Engineer: The most distinctive residue at this site is a tyrosine, the only aromatic side chain on a helical surface made mostly of leucines, isoleucines and charged residues. What are the two proteins?

Analyst: The target is an ArsR family transcriptional regulator from Bacteria, a member of a family of DNA-binding proteins that often respond to metal ions. The sequence used may be one domain of it.

Target sequence: MNIEGLKTEIQQVSLILKSLSNPKRLTALCAMCEGEKSVGELEGIVGISQSALSQHLAKMREDNLVKTRRDAQTIYYSVSHPHVLDMIEYLSELCARNANSKAASPEA

The binder is a minibinder of 80 residues, and it is the first parent.

Starting binder sequence: SSASRRERIIDESMQYAIEFKNSPKSQRKAVVYRFKDEVGLSNLPTFLFFVALLDDDEDDDDHSLLDAAVKIALEVVDNA

Co-folded model of the target and the binder:
């Protein structure tokens, strides 16, 4: 085990978890895991004002959790941090395991 | 099996995170050391994940429970 690597992971996880603790940021990150999204698409998915969404997106970009790509007049956001992808995939696996457990074993 | 072990780690990490939240501040370090001994040092990020989910501070910038757990976790790693 690499102690310096584990310490770095703990610090990165802490940063990611603070961002994920906001339900609007979590919703945006989950949407972006499916592929890049424009601000308009994220606004529709997250269900908040463009001003509030822009503040969340700016914070996540400052924290290196998301990146942008410009295509003419449209800006697209995507997840850029490998640990964010891992965390969202972990949550999805947990939810899928519970669903598969119910389907394969229909107990309480 | 590896699936059964992973589910046990997830469940124990959640149970230790609940105990951490419900413990007096003076006892929280002992909770994290016991987690290290019984679940494993490398599983501290999983423990922290559940601590963050249990952190119910009202301010978006105030993560006092998670901050306390991270500080202790880093200390535990340094002493390993």

The tyrosine is target Tyr90. Around it lie target Leu91, Leu94 and Arg97 on the same helix, with target Leu6, Lys7, Ile10 and Leu17 on other helical stretches. Structures and effects alike are computed: each complex is a predicted model, judged by its interface, and nothing here is measured.

Engineer: Start with the binder residue facing that tyrosine. Ile10 sits on helix 1. What does Ile10Trp do?

Analyst: It is predicted to be harmless, with no real change in rank, so the parent stays as it is. Binder Ile10 packs against target Tyr90, and Trp10 does the same. Binder Phe50 also picks up a contact with that tyrosine. Both side chains at position 10 are largely nonpolar, which probably explains why the swap preserves the contact; the extra aromatic surface brings no predicted gain.

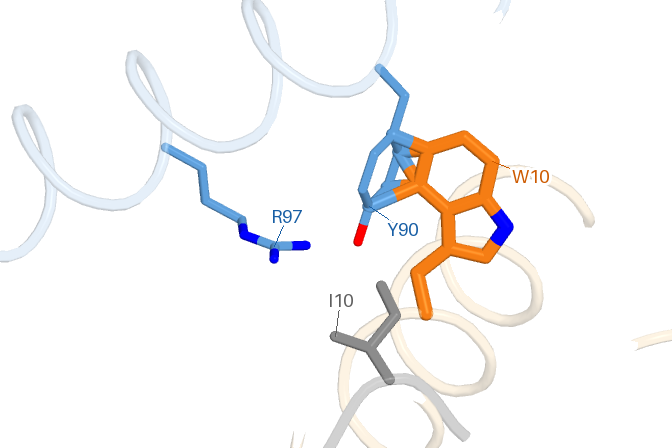
Close-up of Ile10Trp with target Tyr90 and Arg97, the old side chain in gray, the new one in orange and the target's residues in blue. Each close-up shows one of several predicted models, with close polar atoms joined by dashes; the text counts only contacts that most of the models share.

Engineer: Next, two loop positions together: Ser42Ile/Asp60Leu. Each puts a nonpolar side chain where a polar or charged one was. How does the mutant fare?

Analyst: Predicted binding is unchanged, and neither edit is kept. Ser42 has no lasting contact with the target, while Ile42 packs on target Met1. Asp60 forms a salt bridge with target Arg25; Leu60 cannot, and packs on target Asn22 and His56 instead. The new packing may offset the lost charge pairing, but the two edits are not tested apart.

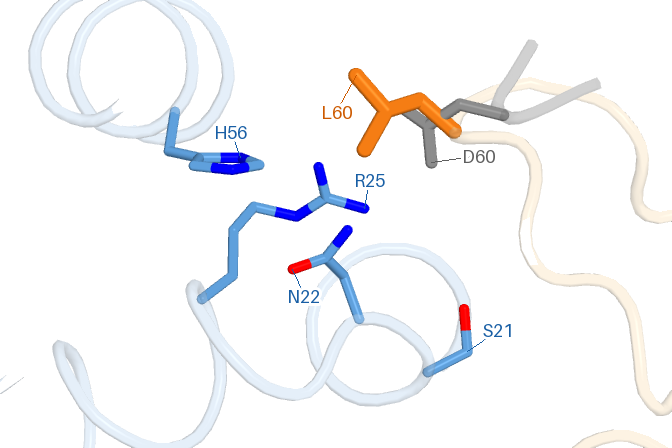
Close-up of Asp60Leu with target Ser21, Asn22, Arg25 and His56.

Engineer: Asp78 is near the end of helix 4. What if its charge goes but some polarity stays, as in Asp78Thr?

Analyst: The edit is predicted to be tolerated, ranking level with the parent, which is retained. Asp78 packs on target Lys7 and forms a salt bridge with it. Thr78 replaces that with a hydrogen bond to the same lysine, and binder Asp60 gains one to target Asn22. A neutral polar side chain can still answer a lysine, which may be why little is lost.

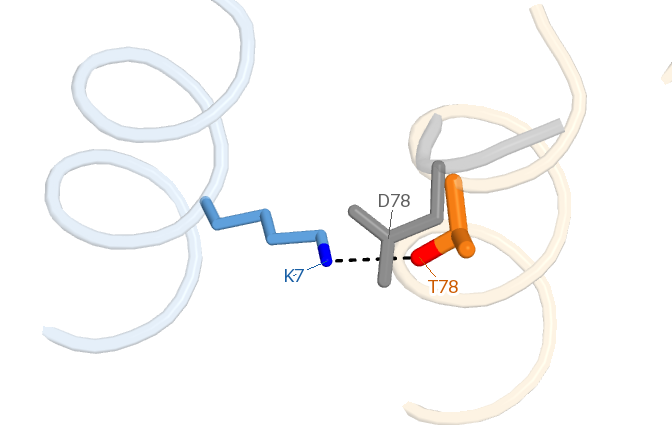
Close-up of Asp78Thr with target Lys7.

Engineer: Now Phe50Asn/Val70Thr, one edit on helix 3 and one on helix 4, both trading nonpolar for polar. Which way does it go?

Analyst: The modelled interface improves, and both edits carry forward into a new parent. Phe50 makes no steady contact with the target, whereas Asn50 packs on target Leu94. Val70 only grazes target Ile10 and Ser14; Thr70 packs on Ser14 and hydrogen-bonds to it. Threonine's hydroxyl plausibly suits a polar serine better than valine does. The gain belongs to the pair, since neither edit is tried alone.

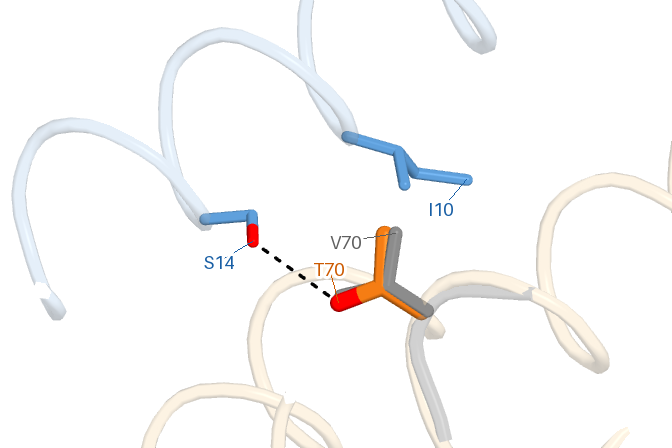
Close-up of Val70Thr with target Ile10 and Ser14, the old binder laid onto the new pose.

Engineer: Leu66 is also on helix 4. What happens with Leu66Glu, which puts an acid in place of a nonpolar side chain?

Analyst: It is predicted to be damaging, and the parent keeps its leucine. Leu66 packs on target Leu17 and Lys18. The model cannot place Glu66 with any confidence, so no dependable contact replaces that packing. A charged side chain is likely a poor match for Leu17, even with a lysine close by.

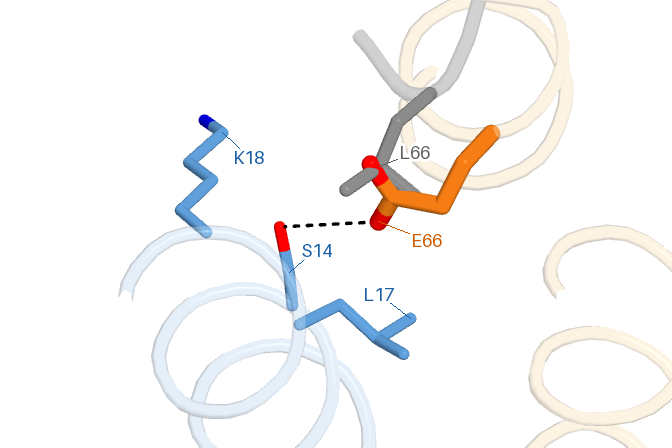
Close-up of Leu66Glu with target Ser14, Leu17 and Lys18.

Engineer: Arg6Met/Leu74Tyr changes helix 1 and helix 4 at once. Does the interface notice?

Analyst: Hardly: the mutant ranks about level, and the parent is unchanged. Arg6 in this parent just brushes target Tyr90, while Met6 packs on it. Leu74 packs on target Lys7, Ile10 and Gln11; Tyr74 keeps the lysine and the glutamine but drops the isoleucine, which binder Val77 now reaches. Tyrosine is large enough to keep much of leucine's contact, a likely reason for the even result.

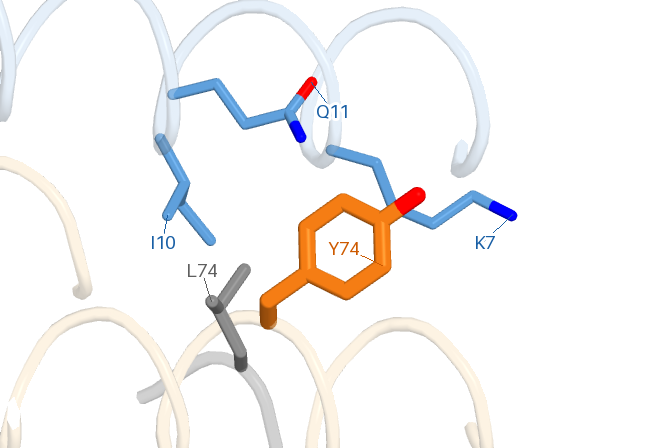
Close-up of Leu74Tyr with target Lys7, Ile10 and Gln11.

Engineer: Position 50 again, with the chain's last residue: Asn50Asp/Ala80Val. Does a negative charge matter there?

Analyst: Not visibly. The pair is predicted to be harmless, and the parent stands. Asn50 packs on target Leu94, but Asp50 makes only marginal contact with it, perhaps because a charged group suits a leucine less well. Position 80 has no lasting target contact with either side chain. The weaker touch on Leu94 does not show in the ranking.

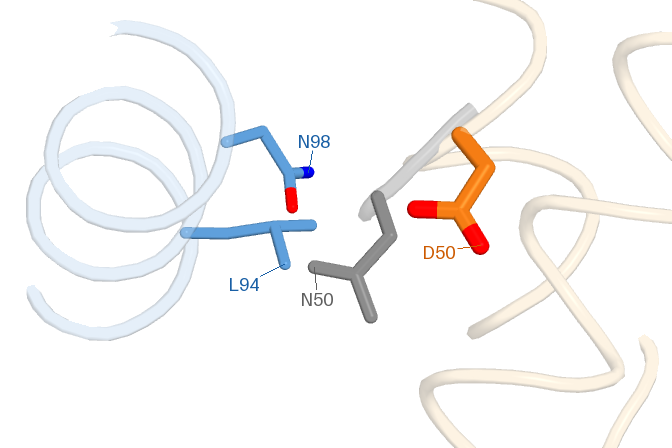
Close-up of Asn50Asp with target Leu94 and Asn98.

Engineer: Consider Met14Leu/Leu53Tyr. The first is a nonpolar swap on helix 1, the second brings an aromatic ring with a hydroxyl to helix 3.

Analyst: Predicted binding is unchanged, so neither edit is adopted. Position 14 touches target Asn98 only lightly before and after. Leu53 packs on target Leu91 and Leu94; Tyr53 holds on to Leu94, gives up Leu91 and adds Asn98. Tyrosine is both aromatic and polar, which may let it pack beside a leucine and an asparagine alike.

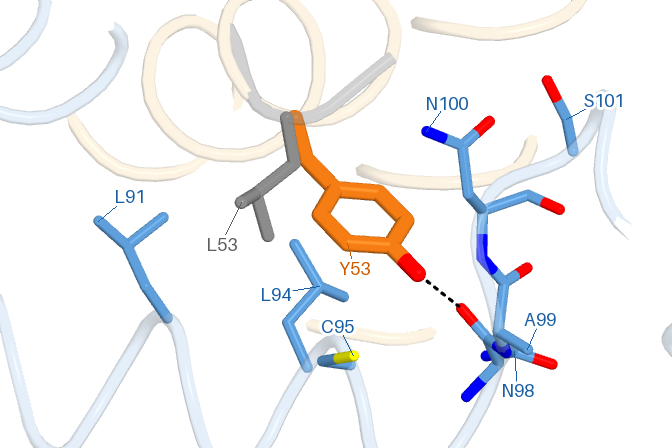
Close-up of Leu53Tyr, with target Leu91, Leu94, Cys95 and Asn98 among the residues drawn.

Engineer: Back to position 78, this time with Asp78Asn. It is close to aspartate in size but has no charge. What follows?

Analyst: The mutant ranks the same as the parent, which remains in place. The salt bridge between Asp78 and target Lys7 becomes a hydrogen bond from Asn78 to that lysine. As with threonine at this position, a polar contact probably makes up for the missing charge.

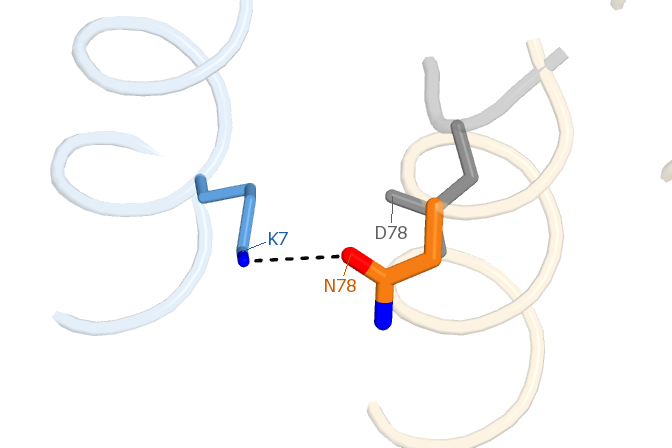
Close-up of Asp78Asn with target Lys7.

Engineer: Ile18Met/Asp67Glu is conservative at both places: nonpolar for nonpolar on helix 1, acid for acid on helix 4. Any effect?

Analyst: None of note; both edits are predicted to be tolerated, and the parent goes on without them. Position 18 has no steady target contact in either form. Asp67 forms a salt bridge with target Lys18, and so does Glu67, as expected when the negative charge is kept. Binder His63 also comes to pack on target Ser21.

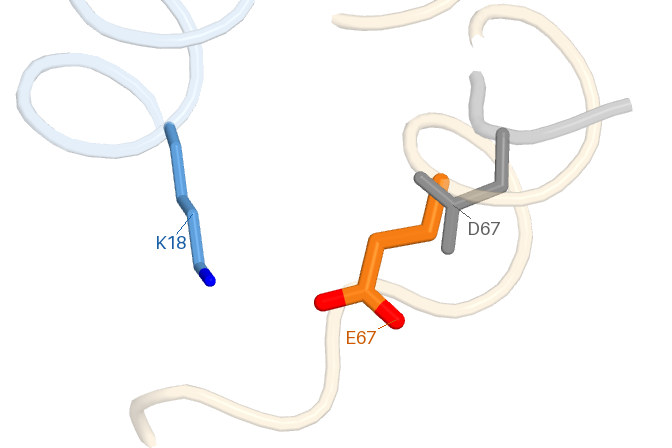
Close-up of Asp67Glu with target Lys18.

Engineer: Ile10Glu/Asp57Glu returns to helix 1 with a charged residue, and lengthens an acid in the loop after helix 3. How does the prediction read?

Analyst: It reads as no change, and Ile10 and Asp57 stay in the parent. In this parent, Ile10 packs on target Leu94. Glu10 keeps that contact, hydrogen-bonds to target Tyr90 and forms a salt bridge with target Arg97. The opposite charges of Glu10 and Arg97 may compensate for putting an acid beside a leucine. Asp57 has no lasting contact, and Glu57 adds only a faint one with target Ser21.

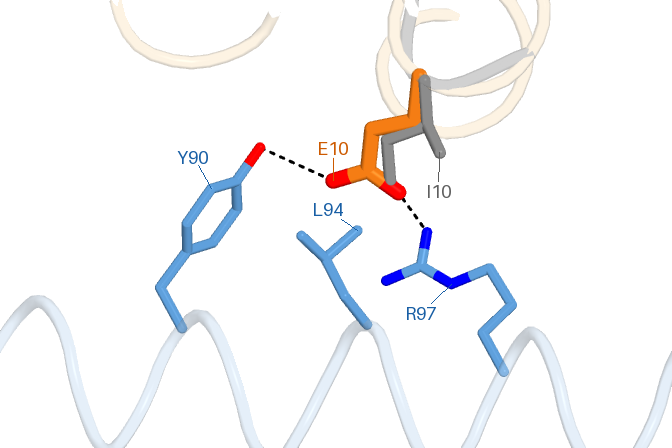
Close-up of Ile10Glu with target Tyr90, Leu94 and Arg97, the old binder laid onto the new pose.

Engineer: Leu41 lies in the loop before helix 3. What does Leu41Asp do?

Analyst: The edit is predicted to be harmless, though it earns no place in the parent. Leu41 packs on target Met1 and Leu6; Asp41 keeps only Leu6. Elsewhere, binder Pro45 gains target Val13 and binder Phe49 gains target Leu94. Those gains may balance the lost contact with Met1, so an acid is not ruled out at every nonpolar position.

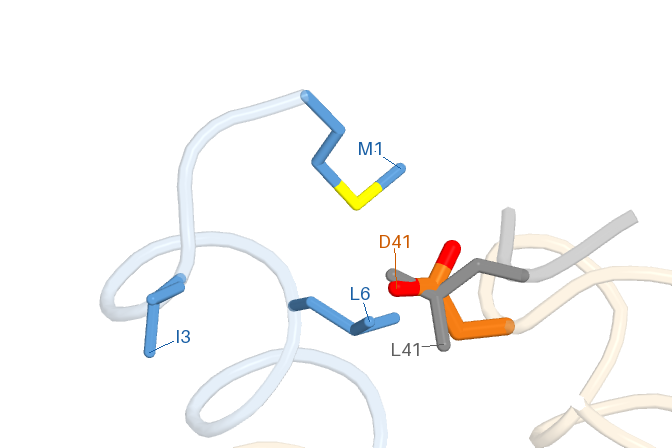
Close-up of Leu41Asp with target Met1, Ile3 and Leu6.

Engineer: Asp56Leu removes one of the acids clustered at the end of helix 3. What is the result?

Analyst: The mutant ranks higher than its parent and becomes the new one. Asp56 has no steady target contact, while Leu56 packs on target Ser21. Binder Asn50 now packs on target Tyr90 and hydrogen-bonds to it, and the backbones of binder Asp57 and target Ser21 pair by a hydrogen bond. Against that, Thr70 loses its hydrogen bond to target Ser14, and Leu74 its packing on target Lys7. With a single edit, the improvement can be assigned to Leu56; its nonpolar side chain probably packs where the charged one does not.

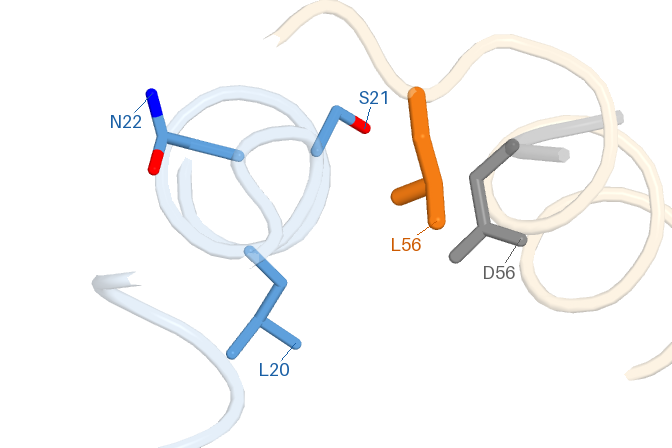
Close-up of Asp56Leu with target Leu20, Ser21 and Asn22.

Engineer: Asp37Lys/Glu58Ser reverses a charge on helix 2 and shortens a side chain in the loop after helix 3. Does the mutant hold up?

Analyst: No, the modelled interface deteriorates, and the parent keeps Asp37 and Glu58. Position 37 has no lasting target contact either way. Glu58 packs on target Pro23 and Lys24, and its backbone hydrogen-bonds to target Asn22; Ser58 keeps none of this. Contacts with target Tyr90 from binder Thr46 and Asn50 also go. Thr70 regains its hydrogen bond to target Ser14, Leu74 its packing on Lys7, and Ala73 packs on target Ile10, yet the ranking still falls. Serine's smaller size may explain the lost packing, but the pair leaves the blame unassigned.

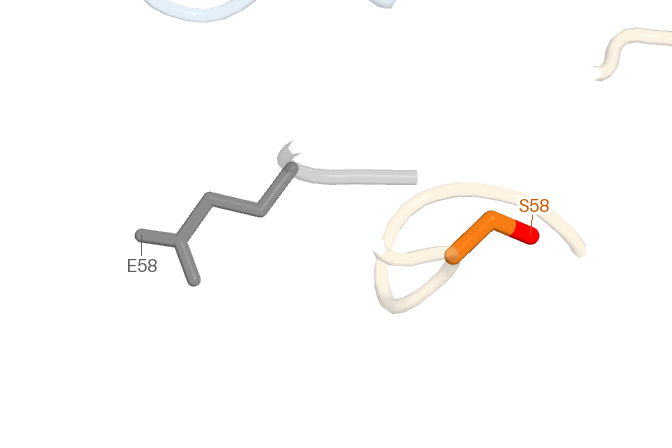
Close-up of Glu58Ser, the old binder laid onto the new pose, with no target residue close enough to be drawn.

Engineer: Leu53Phe/Asp78Glu puts a plain aromatic ring at position 53 and a longer acid at 78. Where does that leave the design?

Analyst: Where it was: predicted binding is unchanged, and neither edit is kept. Leu53 packs on target Leu91 in this parent; Phe53 packs on target Leu94 and Cys95 instead. Glu78 retains the charge but loses the salt bridge with target Lys7, touching it only slightly. Phe49 gains target Val13, Thr70 and Leu74 recover their contacts with Ser14 and Lys7, and Asn50 no longer packs on Tyr90. These gains and losses do not clearly explain the level ranking.

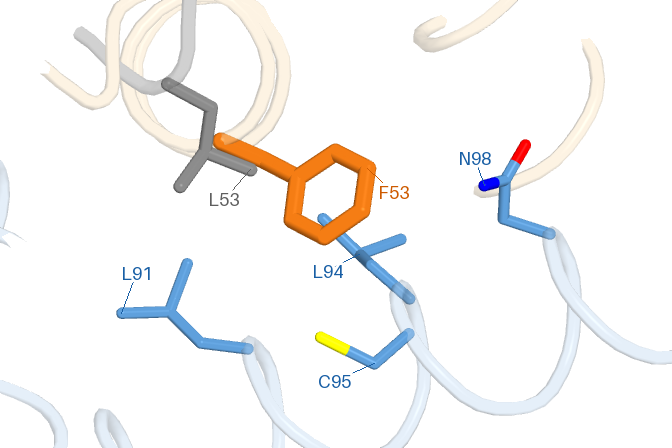
Close-up of Leu53Phe with target Leu91, Leu94, Cys95 and Asn98.

Engineer: Try Phe49Ala/Leu53Phe. Both sit on helix 3, and the aromatic ring in effect moves from one position to the other.

Analyst: Together they are predicted to be advantageous, and both enter the parent. Phe49 packs on target Leu17, Met87, Tyr90 and Leu91; Ala49 retains Leu17 and Tyr90. Phe53 keeps target Leu91 and adds Leu94 and Cys95. Binder Met14 also packs on Leu94, and Thr70 and Leu74 again reach Ser14 and Lys7, while His63 leaves Ser21. The smaller alanine may make room for the ring at 53. Phe53 with Glu78 brings no gain, so the benefit cannot be credited to Phe53 alone.

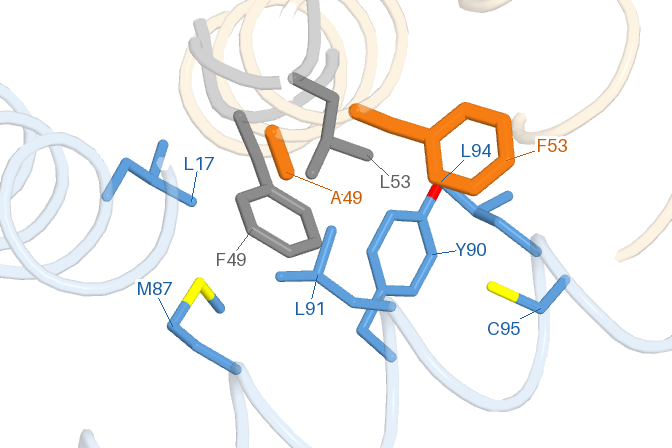
Close-up of Phe49Ala/Leu53Phe with target Leu17, Met87, Tyr90, Leu91, Leu94 and Cys95.

Engineer: Ile10Gln/Leu74Ala makes position 10 polar but uncharged, and trims position 74. What is predicted?

Analyst: A harmful effect: the mutant ranks lower, and the parent retains Ile10 and Leu74. Ile10 packs on target Tyr90 and Arg97 here, and Gln10 keeps only the tyrosine. Leu74 packs on target Lys7, Ile10 and Gln11, while Ala74 scarcely meets Ile10. Binder Arg6 loses its salt bridge with target Glu93, and His63 regains Ser21. Alanine's small side chain likely accounts for the contact lost at 74, but the two edits share the outcome.

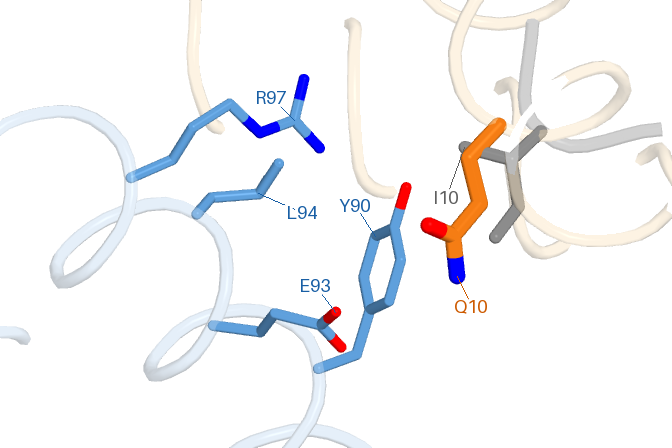
Close-up of Ile10Gln with target Tyr90, Glu93, Leu94 and Arg97.

Engineer: Glu7Ser/Ala73Leu removes a charge on helix 1 and adds bulk on helix 4. Does the balance shift?

Analyst: It does not; the mutant is predicted to be as good as the parent, not better, so the parent stays. Glu7 forms a salt bridge with target Arg97, and Ser7 a hydrogen bond. Ala73 barely meets target Ile10, while the larger Leu73 packs on it. Binder Leu48 gives up that isoleucine for target Ser14. Added packing at 73 may offset the weaker charge pairing at 7.

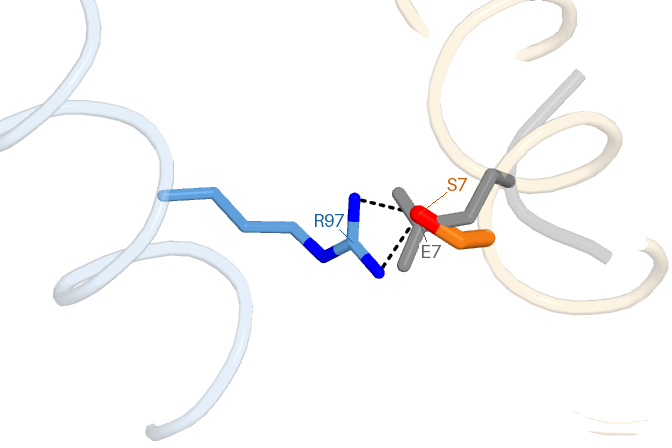
Close-up of Glu7Ser with target Arg97.

Engineer: Asp55Ile/Asp78Val replaces an acid with a nonpolar side chain on each of helices 3 and 4. What comes of it?

Analyst: The modelled interface improves, and both edits are carried forward. Asp55 only skims target Ser21, whereas Ile55 packs on it. Val78 keeps the packing on target Lys7 but gives up the salt bridge, and binder Phe53 gains target Asn98. The nonpolar part of lysine's side chain can plausibly pack against valine. How much each edit contributes remains open.

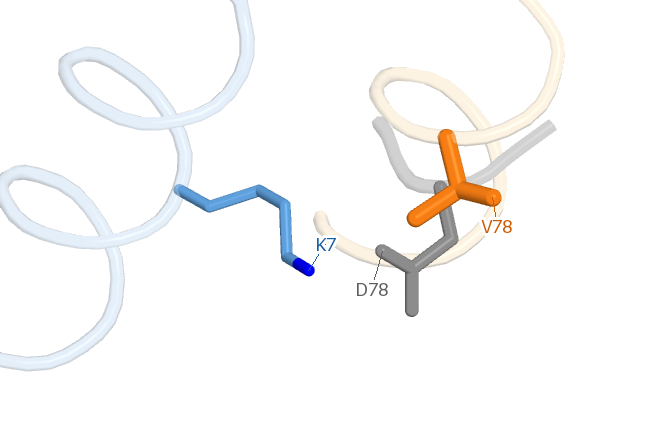
Close-up of Asp78Val with target Lys7.

Engineer: Which design is the overall best, then, and how far is it from the start?

Analyst: It is this last mutant, which ranks far better than the starting design in the predictions. It carries Phe49Ala, Phe50Asn, Leu53Phe, Asp55Ile, Asp56Leu, Val70Thr and Asp78Val. Whether it really binds is unknown.

Final binder sequence: SSASRRERIIDESMQYAIEFKNSPKSQRKAVVYRFKDEVGLSNLPTFLANVAFLILDEDDDDHSLLDAATKIALEVVVNA

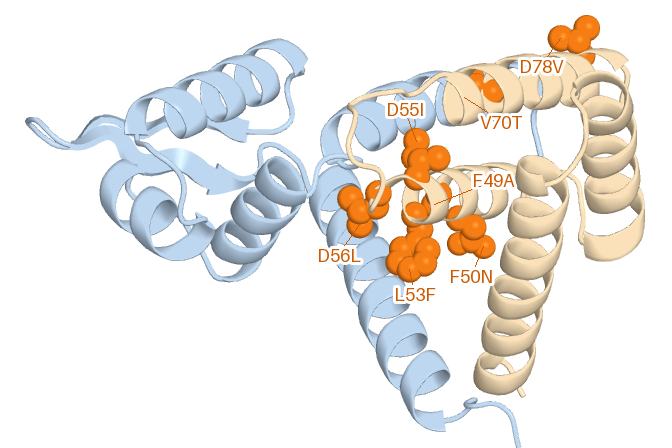
The whole final complex, with the target in pale blue, the binder in pale orange and the side chains that differ from the start as orange spheres.

Engineer: What does this target want from a binder?

Analyst: The predictions favor nonpolar packing along the helices, framed by matched charges. Binder Leu66 should stay nonpolar against target Leu17 and Lys18; glutamate there is the clearest thing to avoid. Leu56 is the best-supported gain, and in the final model it packs on target Ser21, Asn22, Pro23 and Leu26. Ile55 beside it looks favorable, though it is tested only with Val78.

Near target Leu94 and Cys95, an aromatic residue at 53 is acceptable, and phenylalanine does best alongside Ala49. Position 10, facing target Tyr90 and Arg97, accepts isoleucine, tryptophan or glutamate; glutamine appears only in a losing pair. In that same pair is Ala74, so a large side chain at 74, leucine or tyrosine, is the safer choice over target Lys7 and Gln11.

For charge, an acid at 67 suits target Lys18, and Glu7 pairs with target Arg97, although serine is tolerated there. Position 78 is permissive: target Lys7 accepts acidic, neutral polar or nonpolar partners, so a salt bridge is not essential. Thr70 matches target Ser14, and Asn50 can reach target Tyr90, but their benefit is shown only jointly. Glu58 is worth keeping, with the caution that its loss is tested only beside Asp37Lys. Above all, the predictions favor replacing acids that make no steady contact when a nonpolar side chain can pack there, and leaving alone the nonpolar residues that already do.